A nanobody against a carrier domain

The surface covered by this nanobody was a largely helical patch of a carrier domain-containing protein, where leucines and a methionine lay among charged side chains and neighbouring loops. All structures and effects described here were computed, with predicted complexes judged at their interface, and none was measured.

Target sequence: MTERDTALPAIDPALRERMVEGICALLPHVLKREVTGATADTTLMEALGMSSTSGLELILELEERLDLEISVEELGRDDFGTVGTLADYVAGNLLPEA

Starting nanobody: QVQLVESGGGSVQAGGSLRLSCAASGSTISTYRMAWFRQAPGKGREGVAVIFSSARYADAVKGRFTISQDNAKNTLYLQMNSLKPEDTAMYYCAAVDPFGVPPNSLAPEDFDYWGQGTQVTVSS

Folding the sequences together gives this model.
Amino acid sequence: MTERDTALPAIDPALRERMVEGICALLPHVLKREVTGATADTTLMEALGMSSTSGLELILELEERLDLEISVEELGRDDFGTVGTLADYVAGNLLPEA
Amino acid sequence: QVQLVESGGGSVQAGGSLRLSCAASGSTISTYRMAWFRQAPGKGREGVAVIFSSARYADAVKGRFTISQDNAKNTLYLQMNSLKPEDTAMYYCAAVDPFGVPPNSLAPEDFDYWGQGTQVTVSS
């Protein structure tokens, strides 16, 4: 069985890791407090206590830093669940059409 | 972490074209904000183009130069058309963490990794 999958592009693990690191670096600014130990598995609302206001600020910072346009209306709760799921969403918006 | 090597420079008459290449090793260029800079004799290093997801250009080259990437070859390109004598310079490839600077920064102090440069000479 070959490792060739369907036409769906896979997120490069290095890009995902870079996005996780970048999101984690933004958390102290967005939450206005020190944040230590955040990982891809850290839940944004439950573990970090992120409000709808701080969540919007995080999205705006990501848009500015990465020159992206993120539709808050199309961003699902699953995409905004953990640092990792948000990183997956952001990295997917950076990939060129394959 | 990333090593950058430019090539494709040379001499060309005004109005001509060149394509510069920047081969990257040690890391994947898609994870960096990548840029081309140039330095004419006696002048400072100036930004030409920057790319991460989308491309931005200095006004002096807009419409004539195109920055692009081939991720399969881990290579950055600069297609230079309608060259002018004013484009004569040493051209450098550069990289930086995409979160570390504004997305359209063309300031050389904002970039961490540099190639050794390739010379472009445009004669009248």

Numbering ran sequentially along each chain, without an antibody scheme. Every mutation was in the nanobody, and each design was built on and compared with the best so far, the incumbent.

Design 1. S30N with P103A was predicted to be helpful. In CDR1, serine had only grazed target D12 and L15, whereas the longer asparagine hydrogen-bonded to D12. In CDR3, alanine kept proline's packing on target D67 but not on E64, and binder F99 gained contact with target L26. Either mutation could have supplied the benefit, and both were kept.

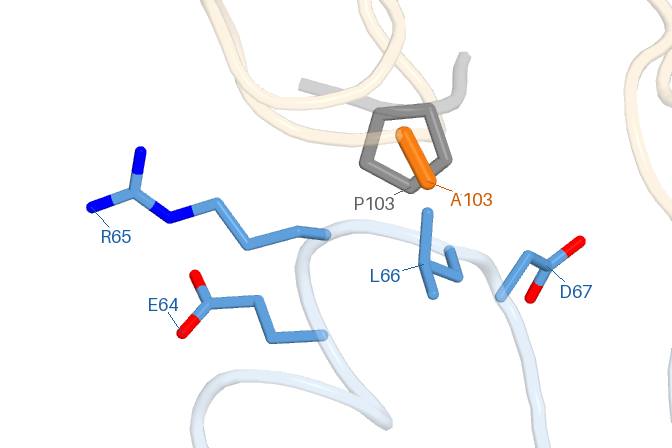
P103A beside target E64, R65 and D67, with the old side chain gray, the new one orange and the target blue. The close-ups each come from a single predicted structure, whose polar contacts are dashed; the text goes by what most predictions agree on, which may be fewer bonds.

Design 2. T31N, S54D and D97S together were predicted to be very harmful. No reliable pose emerged. Binder T31 had packed on target A14, L15 and R18, S54 had hydrogen-bonded to target D67, and binder D97 had lain at the edge of R18. Losing threonine's methyl group or placing an acid beside D67 might have been responsible.

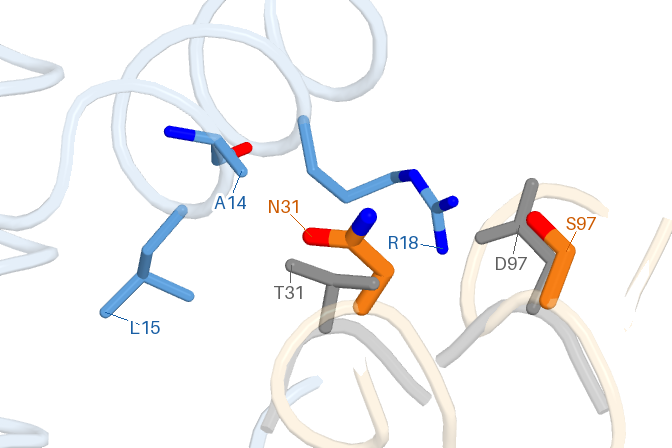
T31N and D97S laid onto the earlier pose, near target A14, L15 and R18.

Design 3. The pair S54N and F99Q was also predicted to be severely harmful, leaving the complex without a dependable model. The F99 ring in CDR3 had rested on target M19, G22, L26, L62 and L66. Polar glutamine probably suited that greasy hollow poorly, although the change facing target D67 may have contributed.

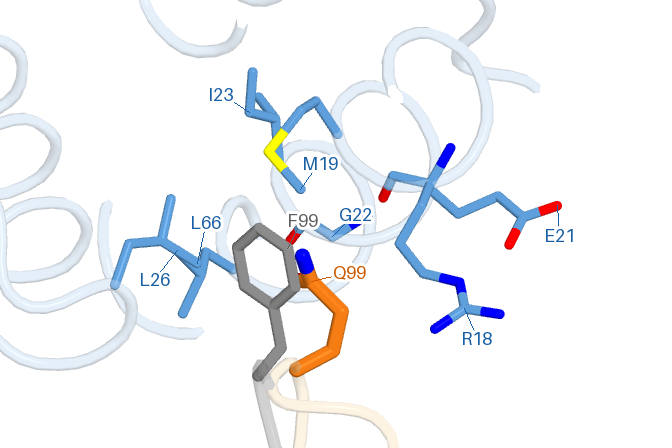
F99Q superimposed on the earlier pose, among target M19, G22, L26 and L66.

Design 4. Y32W and S54R were predicted to be helpful. Tryptophan, like tyrosine, merely brushed target R18. Arginine in CDR2 hydrogen-bonded to the backbone of target D67 and brought positive charge near that acid, while binder S53 gained packing and a hydrogen bond at target L94. The visible changes centred on CDR2, but both mutations entered the incumbent.

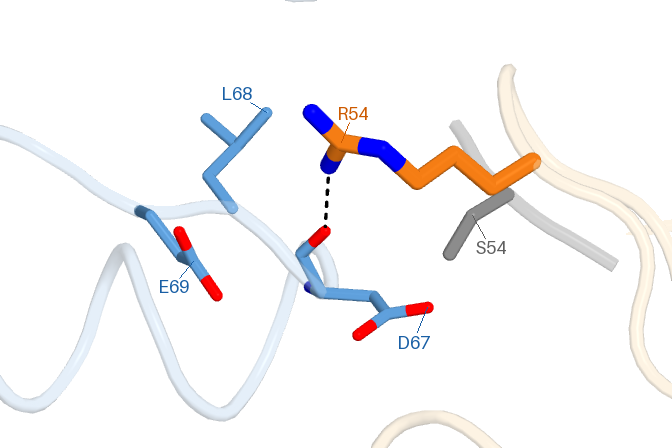
S54R alongside target D67, L68 and E69.

Design 5. Adding S53N and G100K was predicted to be helpful too. Serine had bonded to the backbone of target L94; asparagine reached the backbones of L66, D67 and L95 and packed on L94 and L95. An amide both donates and accepts hydrogen bonds, which plausibly suited this exposed main chain. Lysine scarcely met target R65, where glycine had lacked any lasting contact. Binder R54, P98 and F99 also gained packing, and this design became the incumbent.

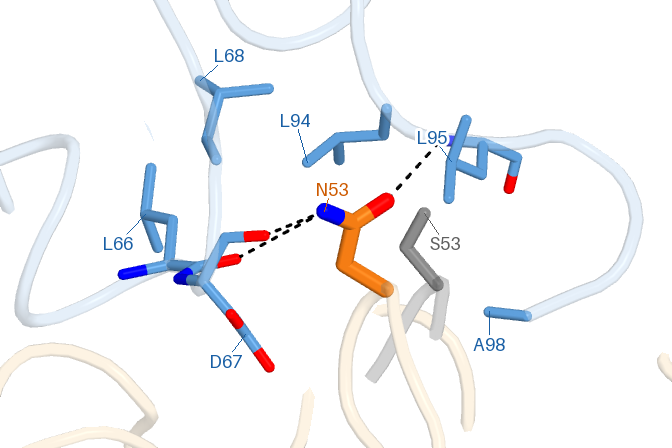
S53N amid target L66, D67, L94 and L95.

Design 6. R56K with A103N was predicted to be harmless, though no improvement. Lysine preserved arginine's salt bridge to target D67, suggesting that the charge was what mattered. Alanine had made a main-chain hydrogen bond with target E64 and packed on D67; asparagine bonded to both and also touched R65. The extra contacts brought no net gain, so the incumbent stayed.

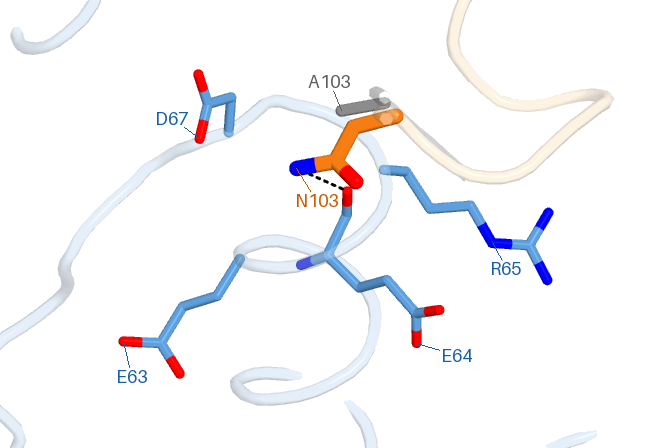
A103N next to target E64, R65 and D67.

Design 7. D97K plus V101L was predicted to be strongly harmful, and the nanobody could not be placed with confidence. The original side chains had only skimmed target R18 and R65, respectively. Lysine might have repelled R18, or leucine disturbed CDR3, but such faint contacts offered little explanation.

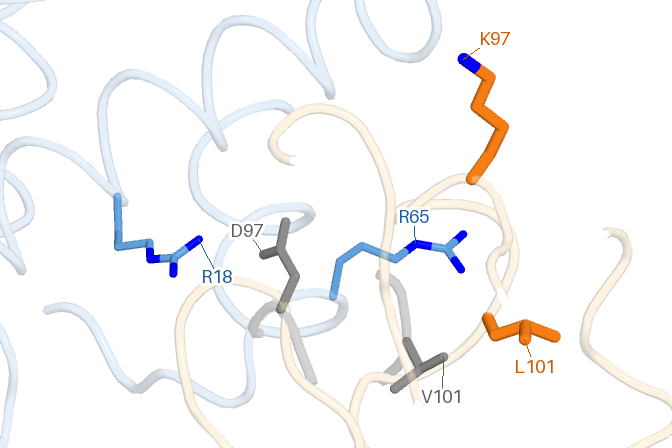
D97K and V101L with target R18 and R65.

Design 8. S27G, I51M and F52I were predicted to be highly harmful as a set. Position 27 stayed clear of the target, and methionine lost isoleucine's contact with target A98. Binder F52 had spanned target L15, L66 and L94, but the smaller isoleucine retained only L66. CDR1 also let go of target D12, A14 and L15, and a new salt bridge from binder D97 to target R18 did not compensate.

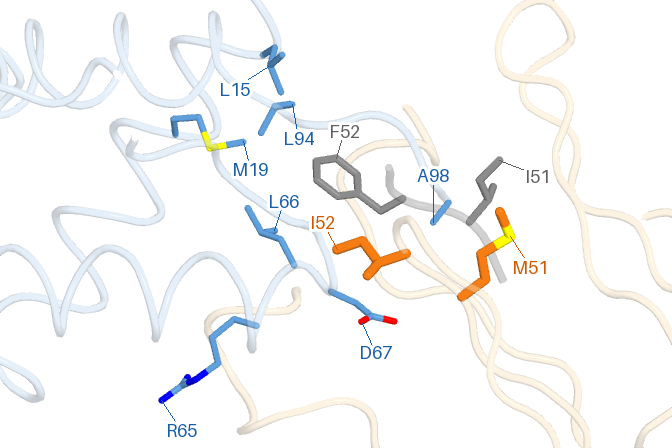
F52I and I51M near target L15, L66, L94 and A98.

Design 9. The combination of N30K, F99Y and V101A was predicted to be very harmful. Lysine turned the hydrogen bond with target D12 into a salt bridge, binder D97 paired with target R18, and position 101 remained peripheral. Tyrosine kept its backbone bond to target R65 and its packing on G22 and L66, but lost R18, M19, L26 and L62. The hollow seemed to accommodate even an added hydroxyl badly.

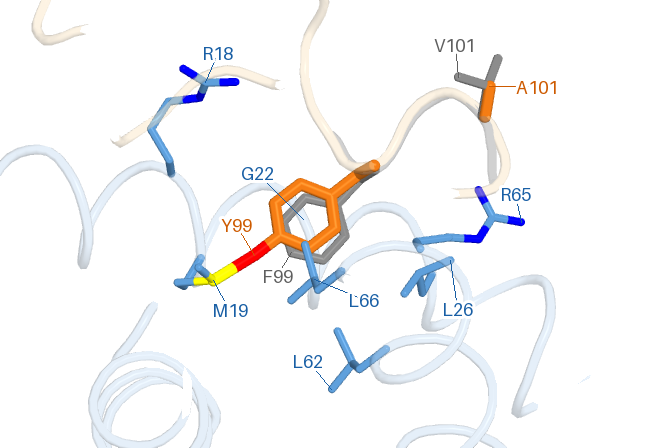
F99Y and V101A with target M19, G22, L26, L62, R65 and L66.

Design 10. F99N and A103Q were predicted to be deeply harmful, yielding no trustworthy pose. Alanine had sat against target E64 and D67, where an amide was tolerated in design 6. Suspicion therefore fell mainly on asparagine at 99, small and polar in place of a hydrophobic ring.

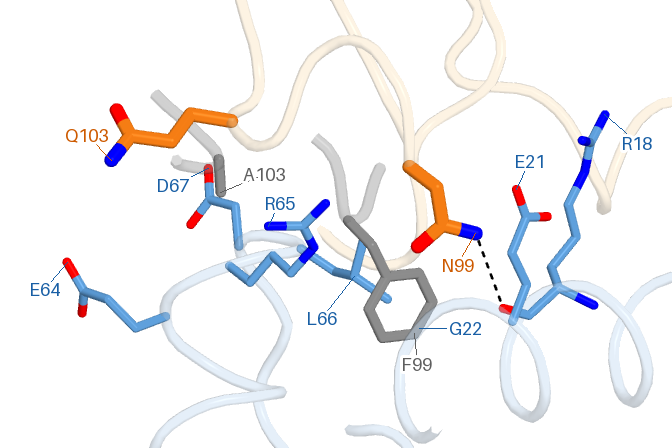
F99N and A103Q near target G22, E64, L66 and D67.

Design 11. F52Q paired with A103G was predicted to be severely harmful. Glutamine touched target L66 and D67 but gave up L15 and L94, while glycine lost alanine's bond to E64 and its packing on D67. Despite some new contacts nearby, binder N30, T31 and N53 lost target D12, A14 and L94, respectively. Weaker leucine packing and a looser CDR3 were both plausible causes.

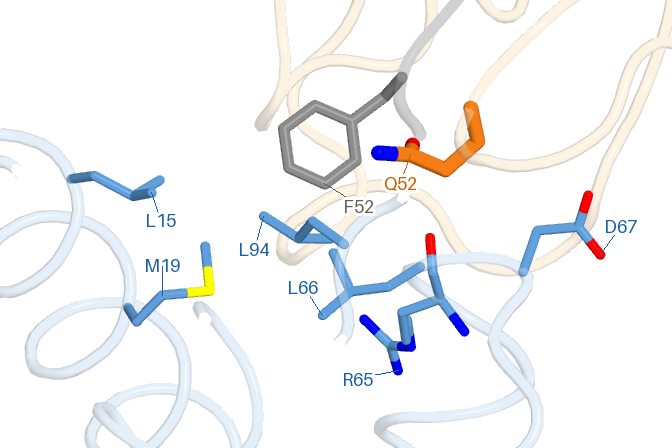
F52Q among target L15, L66, D67 and L94.

Design 12. F52Y with F99D was predicted to be very harmful, and no convincing complex formed. Both phenylalanines had packed on target leucines, sharing L66. Burying a charge is costly, so aspartate in the hydrophobic hollow was the likelier culprit, though tyrosine could not be cleared.

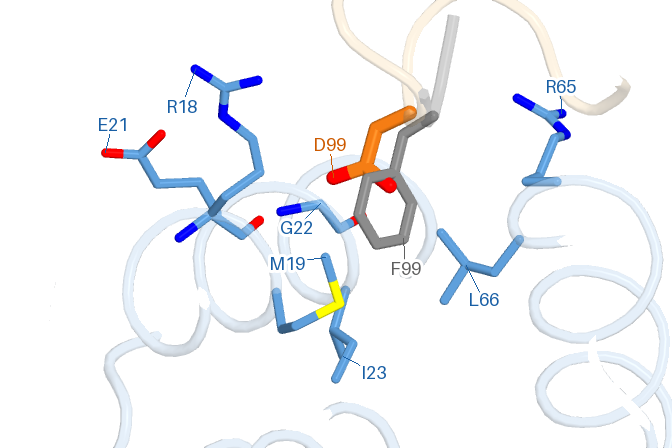
F99D laid onto the earlier pose, near target M19, G22 and L66.

Design 13. S27D and N53R were predicted to be strongly harmful. Aspartate gave the previously idle position 27 a salt bridge with target R18. Arginine packed on target L68 and L94 and bonded to the backbone of N93, abandoning asparagine's bonds to L66, D67 and L95. It may have been too long for a site that accepted serine and asparagine.

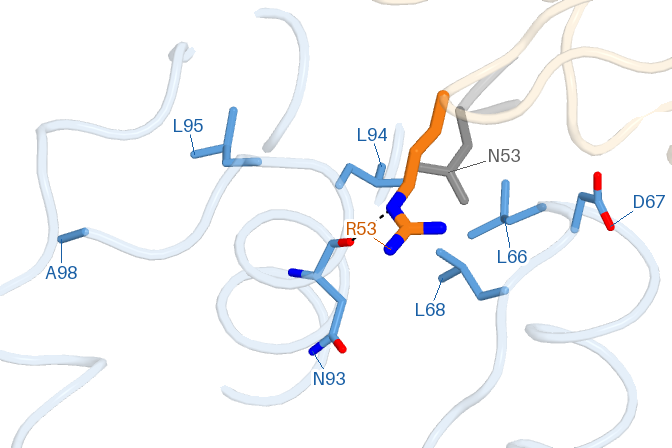
N53R with target L66, D67, L68, N93, L94 and L95.

Design 14. Three CDR3 mutations, V101T, P102I and N104G, were predicted to be helpful. Isoleucine packed on target E64, which proline had only grazed. Position 101 still hardly touched target R65, and 104 made no persistent contact. Binder D97 formed a salt bridge with target R18, perhaps because the loop settled differently once proline was gone. All three were carried forward.

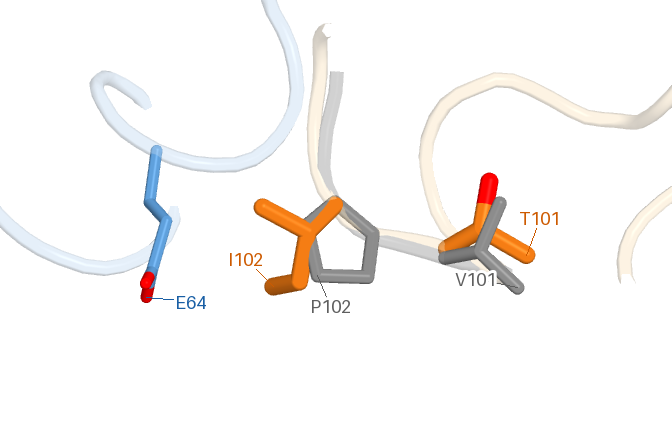
P102I and V101T beside target E64.

Design 15. F52Y with the reversion T101V was predicted to be highly harmful. Tyrosine kept target L66 and L94 and added M19, while position 101 stayed marginal. However, binder T31 lost target L15, and binder D97 lost its bridge to R18. Since earlier incumbents had carried valine, the new hydroxyl among nonpolar side chains was the stronger suspect.

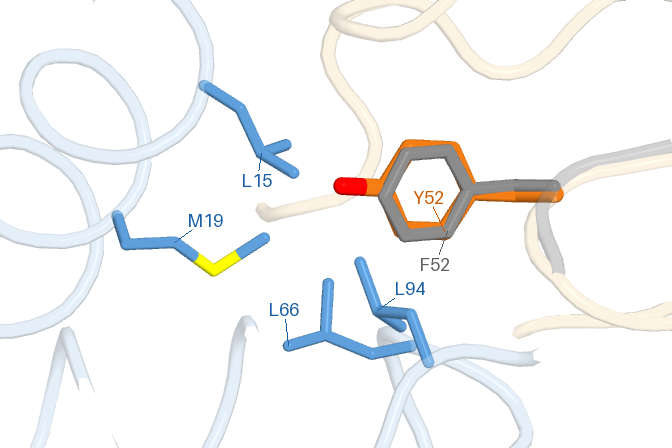
F52Y among target L15, M19, L66 and L94.

Design 16. E109G and D112E were predicted to be harmless, with essentially no effect. Neither CDR3 position engaged the target steadily before or after, and the incumbent was retained.

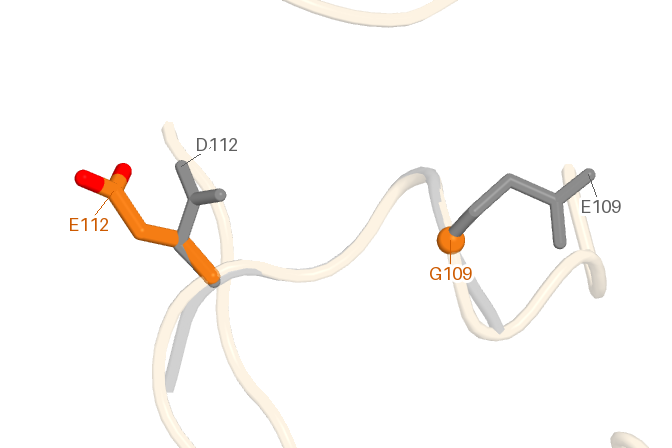
E109G and D112E, with no target residue close enough to draw.

The best overall was design 14, predicted to be far better than the start, with a confidently modelled interface. It carried S30N, Y32W, S53N, S54R, G100K, V101T, P102I, P103A and N104G.

Final nanobody: QVQLVESGGGSVQAGGSLRLSCAASGSTINTWRMAWFRQAPGKGREGVAVIFNRARYADAVKGRFTISQDNAKNTLYLQMNSLKPEDTAMYYCAAVDPFKTIAGSLAPEDFDYWGQGTQVTVSS

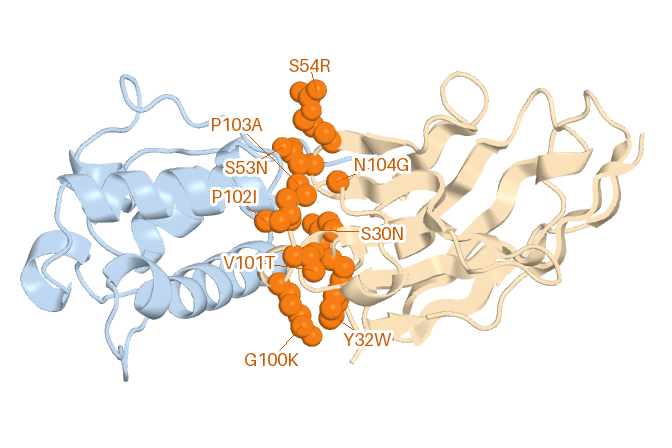
The final complex, with the target pale blue, the nanobody pale orange and side chains differing from the start as orange spheres.

Because mutations came in groups, the lessons for single positions were inferences. Above all, the predictions favored two binder phenylalanines: F99 in the hollow lined by target M19, G22, L26, L62 and L66, and F52 on target L66 and L94. Every design that replaced either fared far worse, even with tyrosine.

Around that core, they favored a compact amide at binder 53 for the target's exposed backbone, and positive side chains at 54 and 56 near target D67. In CDR1, N30 bonded to target D12, T31 packed on A14, L15 and R18, and W32 leaned on R18, while R33 bonded to the backbone of target R65. In CDR3, the favored arrangement had an acid at 97 facing target R18, isoleucine at 102 against E64, and alanine or asparagine at 103.

The predictions argued against polar or smaller replacements for either ring, a long side chain at binder 53 and, more tentatively, like charges facing target R18 or D67. New salt bridges at the rim did not rescue designs that had lost their central packing or backbone hydrogen bonds.